Engineer: The target is a GNAT family acetyltransferase from Bacillota, and the binder is a nanobody.

Target: MEEMDLQKLTFFTEGNTFTGSKTKDWEKGVMLRYLVRPNKEAGELEAFTWKEDLCFDRAAEKNEAHFPLNEEGLSQVQQWLQGEYAAL

Starting binder: EVQLLESGGGEVQPGGSLRLSCAASGFTLSSYVMSWYRQAPGKQREWVSYILTSGYTSYAESVKGRFTISRDNAKNTLYLQMSSLRAEDTAVYYCAKYVPLGGYGSFYYVELVWGQGTLVTVKP

The two are predicted to dock like this:
Amino acid sequence: MEEMDLQKLTFFTEGNTFTGSKTKDWEKGVMLRYLVRPNKEAGELEAFTWKEDLCFDRAAEKNEAHFPLNEEGLSQVQQWLQGEYAAL
Amino acid sequence: EVQLLESGGGEVQPGGSLRLSCAASGFTLSSYVMSWYRQAPGKQREWVSYILTSGYTSYAESVKGRFTISRDNAKNTLYLQMSSLRAEDTAVYYCAKYVPLGGYGSFYYVELVWGQGTLVTVKP
């Protein structure tokens, strides 16, 4: 069984926003929530993580990183999310 | 065979500086996400910093502005430059390699491969 990518580059170049969450320790409530969206004006993928169990608009403390809107940048978003999750 | 060997630890006075090294063998260091963790006596190991394959870096809040992660691809070596050291920075510092265990796109399945650690003691 092959695991799927988070999303294809075309998902983002078409203007779509991807969100999700991953629990690391459900007993202690340790989780990572994330949002990745294109910024075509800047030519970037904008990536965000936060640890509060709130939606993007309500969360008060977020980490943010920007990468190029291309295949290399998408690969860096994936690595960034891996690092953010591992750092919890 | 993958090996990570940390060095550069020692005793330092508060406000001092140290540079830690992590010599990698058995893999190309620049092809993987690399990180530093530390473990103070009686505490859980905690994340300090990582560097992505692109060179993008991130830091724990407690060390931002004081620590710098870097690498020398020609020497296959990861570094942690520490400055403005404080007593609470006393810990064994570990270099770690992130190894994805899942298929493409899966950031949930990452195993860390650790070095043996190097001790940093900041005198009170």

Where do they meet?

Analyst: Mainly along the target's helix from Q76 to A87, with strand residues such as K22, Y34 and F67 and the loop from E3 to L6. Numbering is sequential along each chain, with no antibody scheme. Each round edits the template, meaning the best binder so far. All structures and outcomes are computed and would need experimental confirmation.

Engineer: My colleague thinks the T53H variant binds more poorly than the template. Is that true?

Analyst: Yes, it is predicted to bind far more poorly. T53 in CDR2 hydrogen-bonds to the target's Q76 and Q79 and rests against Q79. The variant has no reliable pose, but a bulkier histidine probably cannot reproduce that close polar fit.

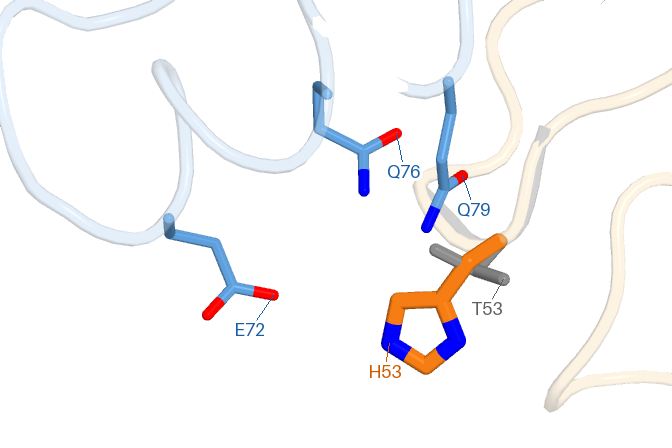
T53H overlaid on the template's pose, with the old side chain gray, the new one orange and target E72, Q76 and Q79 blue. The close-ups each come from a single predicted structure, whose polar contacts are dashed; a bond that most other predictions lack is treated as absent in the text.

Engineer: Would Y56S, G105L and Y108Q together tighten or loosen the grip?

Analyst: Loosen it greatly, by prediction. In the template, CDR2's Y56 covers target A65, F67 and W80. In CDR3, G105 skims the target's loop and Q78, while Y108 meets its K22 and hydrogen-bonds to Y34. Losing both rings or crowding the loop could hurt, but the variant's placement is uncertain and no edit is isolated.

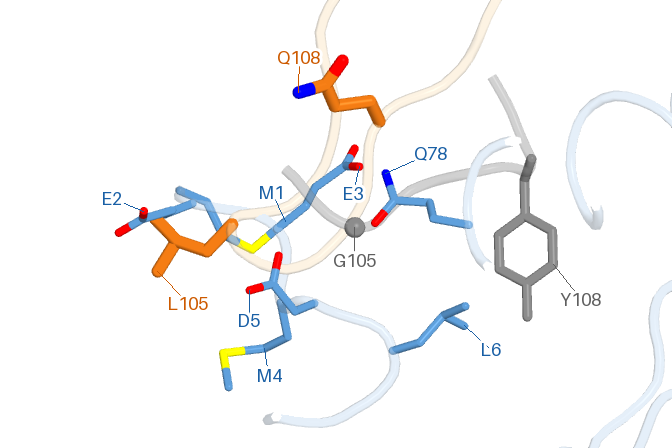
Y108Q and G105L on the template's pose, near target E3, D5, L6 and Q78.

Engineer: Does Y56V alone reduce binding?

Analyst: Yes, predicted binding falls sharply, and no dependable pose emerges. Valine is hydrophobic but short and branched, so it likely cannot span the target's A65, F67 and W80 as the tyrosine ring does.

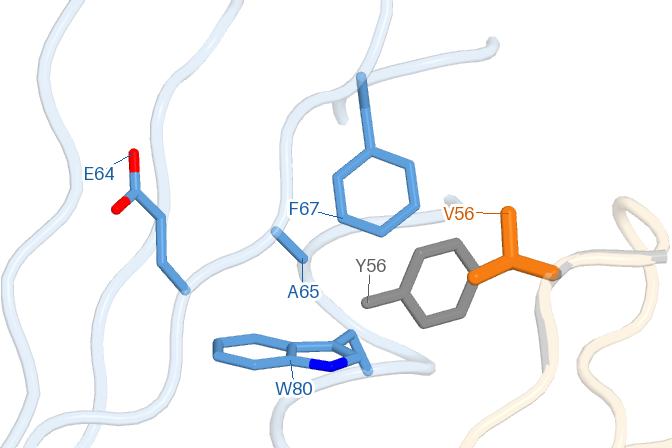
Y56V on the template's pose, beside target A65, F67 and W80.

Engineer: Is combining V33H, Y104R and S106Q deleterious?

Analyst: Yes, severely so in the prediction. V33 in CDR1 sits against target Q79, while in CDR3, Y104 grazes target D5 and S106 hydrogen-bonds to target E3. Larger side chains at 33 or 106 might disturb that fit, but without a trustworthy structure the cause stays open.

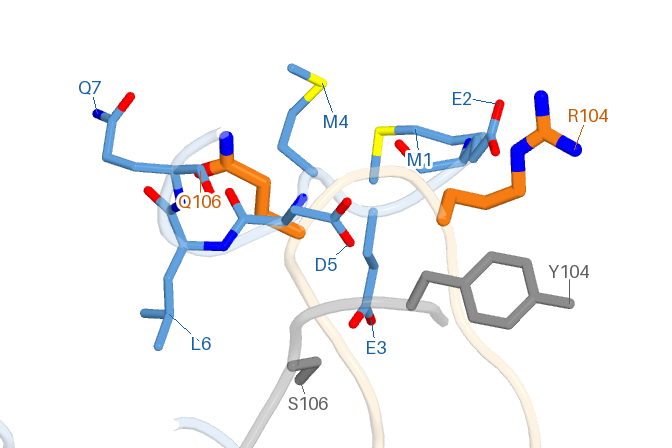
S106Q and Y104R on the template's pose, by target E3, M4 and D5.

Engineer: Is my colleague right that G102R, Y104K and F107M together weaken binding?

Analyst: Yes, the expected loss is large. In CDR3, G102 and Y104 only brush the target's acidic loop, whereas F107 nestles among its L6, Y34, L81 and Q82. Positive charges might suit that loop, and methionine may fill the ring's space poorly, but the new contacts cannot be resolved.

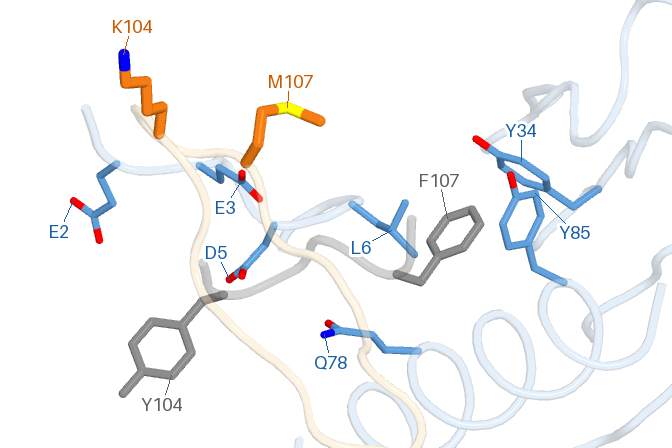
F107M and Y104K on the template's pose, near target E3, D5, L6 and Y34.

Engineer: Would L52Y tighten or loosen the grip?

Analyst: Loosen it drastically, as modelled. L52 in CDR2 fits between the target's F67, Q79 and W80. The variant cannot be placed with confidence, perhaps because tyrosine is too large for that space.

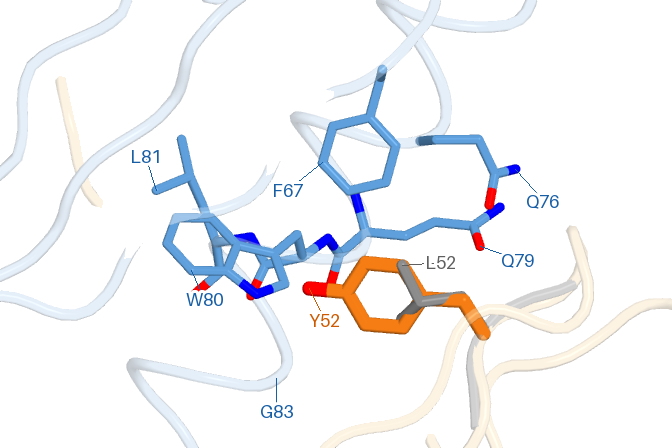
L52Y on the template's pose, among target F67, Q79 and W80.

Engineer: Do P100T, Y104R and G105M reduce binding?

Analyst: Yes, they reduce predicted binding. Where the old CDR3 residues make only glancing contact, T100 leans on target Q82, R104 forms a salt bridge with target E3, and M105 reaches target F18 and L81. The binder's S106 loses its hydrogen bond to E3, but the contacts mostly grow and do not explain the decline.

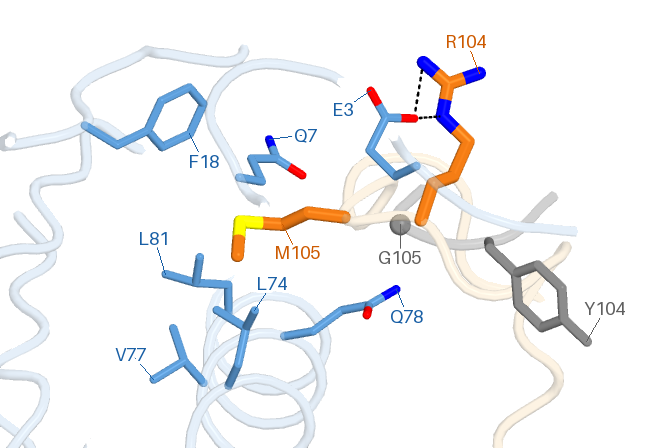
G105M and Y104R with target E3, F18, Q78 and L81.

Engineer: Is S54G deleterious to binding?

Analyst: No, it is predicted to be advantageous, and it enters the template. This CDR2 position keeps its backbone hydrogen bond to target Q76 but gives up serine's side-chain bond and packing there. The bond from binder S106 to target E3 also goes. Those losses do not explain a gain; glycine may let the turn adopt a more comfortable shape.

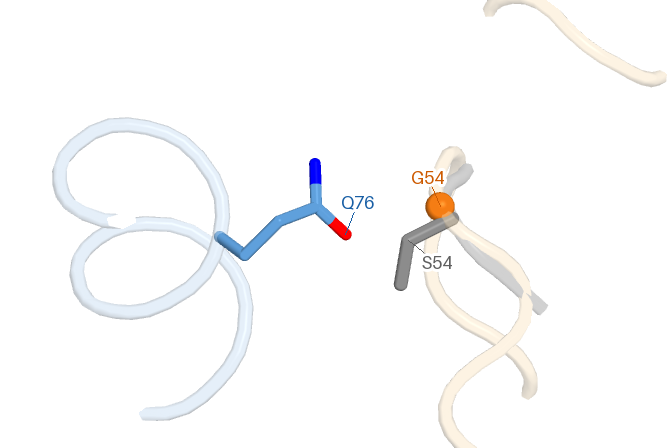
S54G beside target Q76.

Engineer: My colleague expects G54A to bind more poorly than this new template. Does it?

Analyst: No, computed binding is comparable, so G54 stays. Alanine keeps the backbone bond to target Q76 and adds some packing against it. There seems to be room for a methyl group, with little reward.

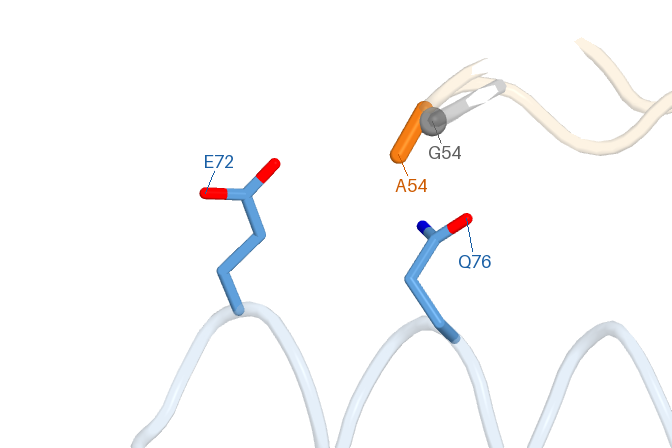
G54A with target E72 and Q76.

Engineer: Would L52N, Y98L and F107K tighten or loosen the grip?

Analyst: The prediction is a much looser grip, with no settled pose. The template's L52 lies against target F67 and W80, Y98 in CDR3 against G83 and A86, and F107 against Y34, L81 and Q82. Asparagine and lysine plausibly suit those largely nonpolar surfaces badly, though this round cannot apportion blame.

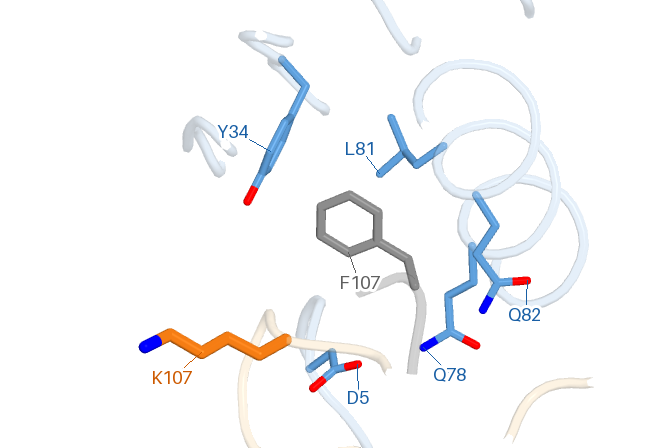
F107K on the template's pose, near target Y34, L81 and Q82.

Engineer: Do Y56F, S106G and F107R reduce binding?

Analyst: Yes, modelled binding drops steeply, leaving the new contacts unknown. Position 56 keeps its ring but loses the hydroxyl. S106, whose backbone bonds to target Q82, becomes more flexible, and arginine puts a charge where F107 meets target Y34 and L81. That charge is a reasonable suspect, but any of these could contribute.

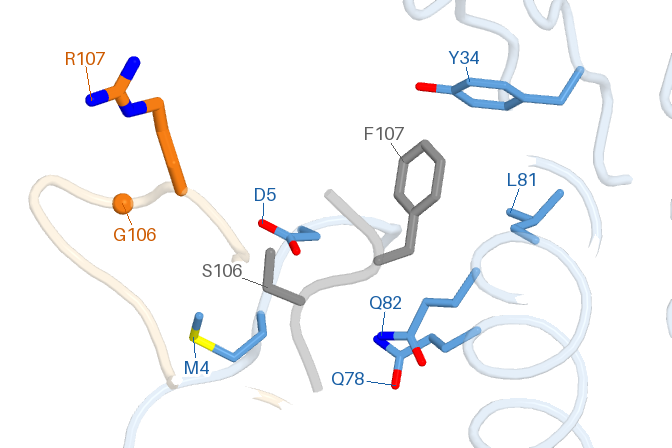
F107R and S106G on the template's pose, by target Y34, L81 and Q82.

Engineer: Is Y108F deleterious?

Analyst: No, it improves predicted binding and is carried forward. In the S54G template, Y108 touches target K22 without its earlier hydrogen bond to Y34. F108 contacts the target's K22, L32, Y34, L81 and Y85, and neighbouring F107 gains packing with target L6 and a backbone bond to Q82. Shedding the hydroxyl probably lets the ring settle into this hydrophobic patch.

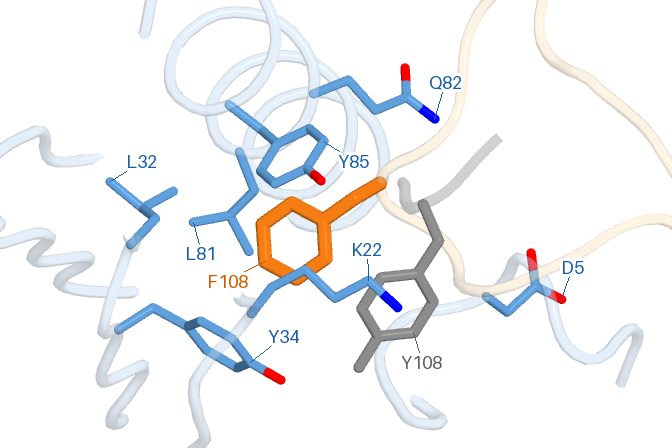
Y108F among target K22, L32, Y34, L81 and Y85.

Engineer: Is it true, as my colleague suspects, that V33F, G54S and F107Y make a poorer binder?

Analyst: Yes, far poorer by prediction, with no convincing pose. The edits add bulk where V33 meets target Q79, restore the less favored serine beside target Q76, and add a hydroxyl where F107 lies among target L6, F18, Y34 and L81. Crowding is plausible, but their effects cannot be separated.

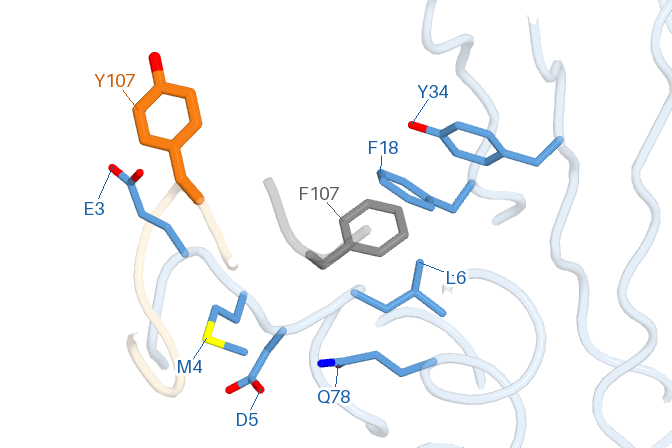
F107Y on the template's pose, near target L6, F18, Y34 and Q78.

Engineer: Would P100S tighten or loosen the grip?

Analyst: Loosen it, according to the prediction. Either residue only grazes target Q82. Elsewhere, binder F107 loses target F18, while binder Y98 gains target G83. Proline's rigidity may help shape CDR3, which would also fit the decline in the round containing P100T.

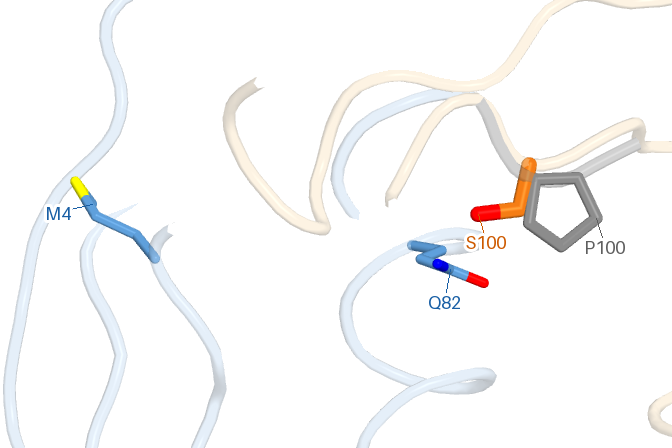
P100S with target M4 and Q82.

Engineer: Do Y98L, F107L and Y109D reduce binding?

Analyst: No, they increase predicted binding, and all join the template. Position 98 trades target A86 for Q82. L107 covers less than phenylalanine but keeps target Y34, Q78 and the backbone bond to Q82. Also in CDR3, Y109's hydrogen bond and packing with target K22 vanish, and D109 finds no lasting partner. Binder Y50 gains packing against target E84. These contacts do not clearly explain the gain, and no single edit earns the credit.

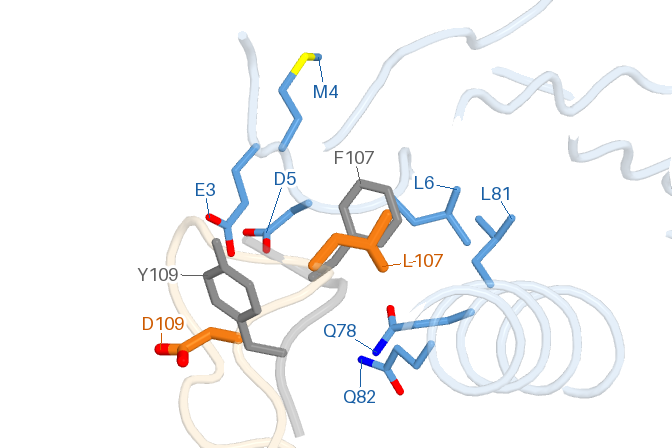
F107L and Y109D with target Q78, L81 and Q82.

Engineer: Is L52Q deleterious?

Analyst: Yes, strongly deleterious as computed. Glutamine hydrogen-bonds to the target's Q76 backbone and still meets Q79 and W80, but loses F67. The binder's T53 and G54 also lose their bonds to Q76, and Y50 its packing against target E84. Given L52Y as well, leucine's size and nonpolar character both seem to keep CDR2 seated.

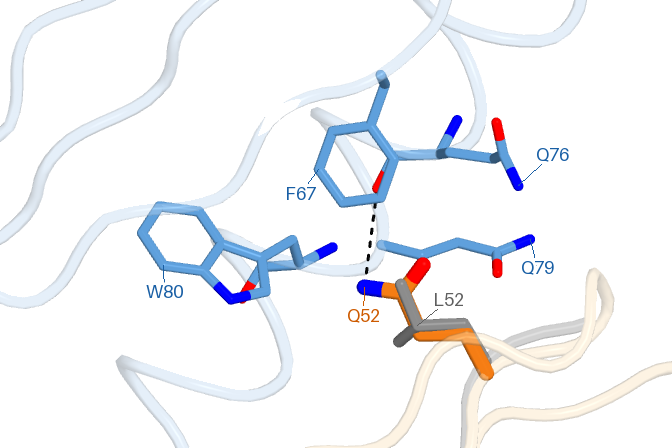
L52Q among target F67, Q76, Q79 and W80.

Engineer: Which design is best overall?

Analyst: The one carrying S54G, Y98L, F107L, Y108F and Y109D. It is predicted to bind far better than the start, with a confidently modelled interface.

Its sequence: EVQLLESGGGEVQPGGSLRLSCAASGFTLSSYVMSWYRQAPGKQREWVSYILTGGYTSYAESVKGRFTISRDNAKNTLYLQMSSLRAEDTAVYYCAKLVPLGGYGSLFDVELVWGQGTLVTVKP

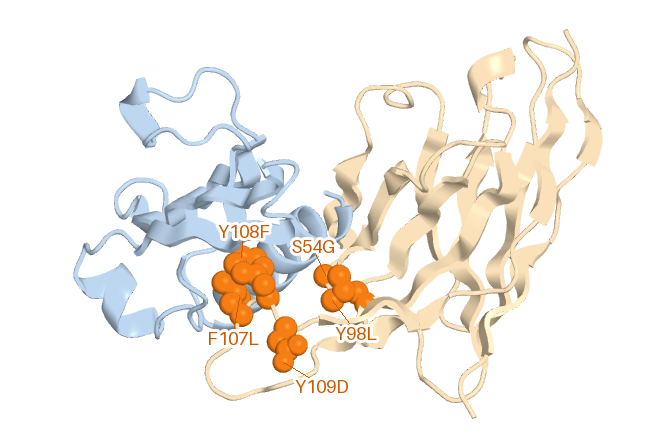
The whole final complex, with the target pale blue, the binder pale orange and side chains that differ from the start as orange spheres.

Engineer: What does this target want from a binder?

Analyst: The predictions favor a closely fitted CDR2: leucine at 52 and tyrosine at 56 against target F67 and W80, threonine at 53 bonding to target Q76 and Q79, and glycine or alanine at 54. The binder's V33, Y37, W47 and Y50 also line the helix, though none is varied alone.

In CDR3, they favor phenylalanine at 108 for the patch around target L32, Y34, L81 and Y85, and proline at 100. Leucine or phenylalanine appears to suit 107, although that position only changes alongside others. They argue against bulky or polar replacements at 52, histidine at 53, valine at 56 and, more tentatively, a positive charge at 107.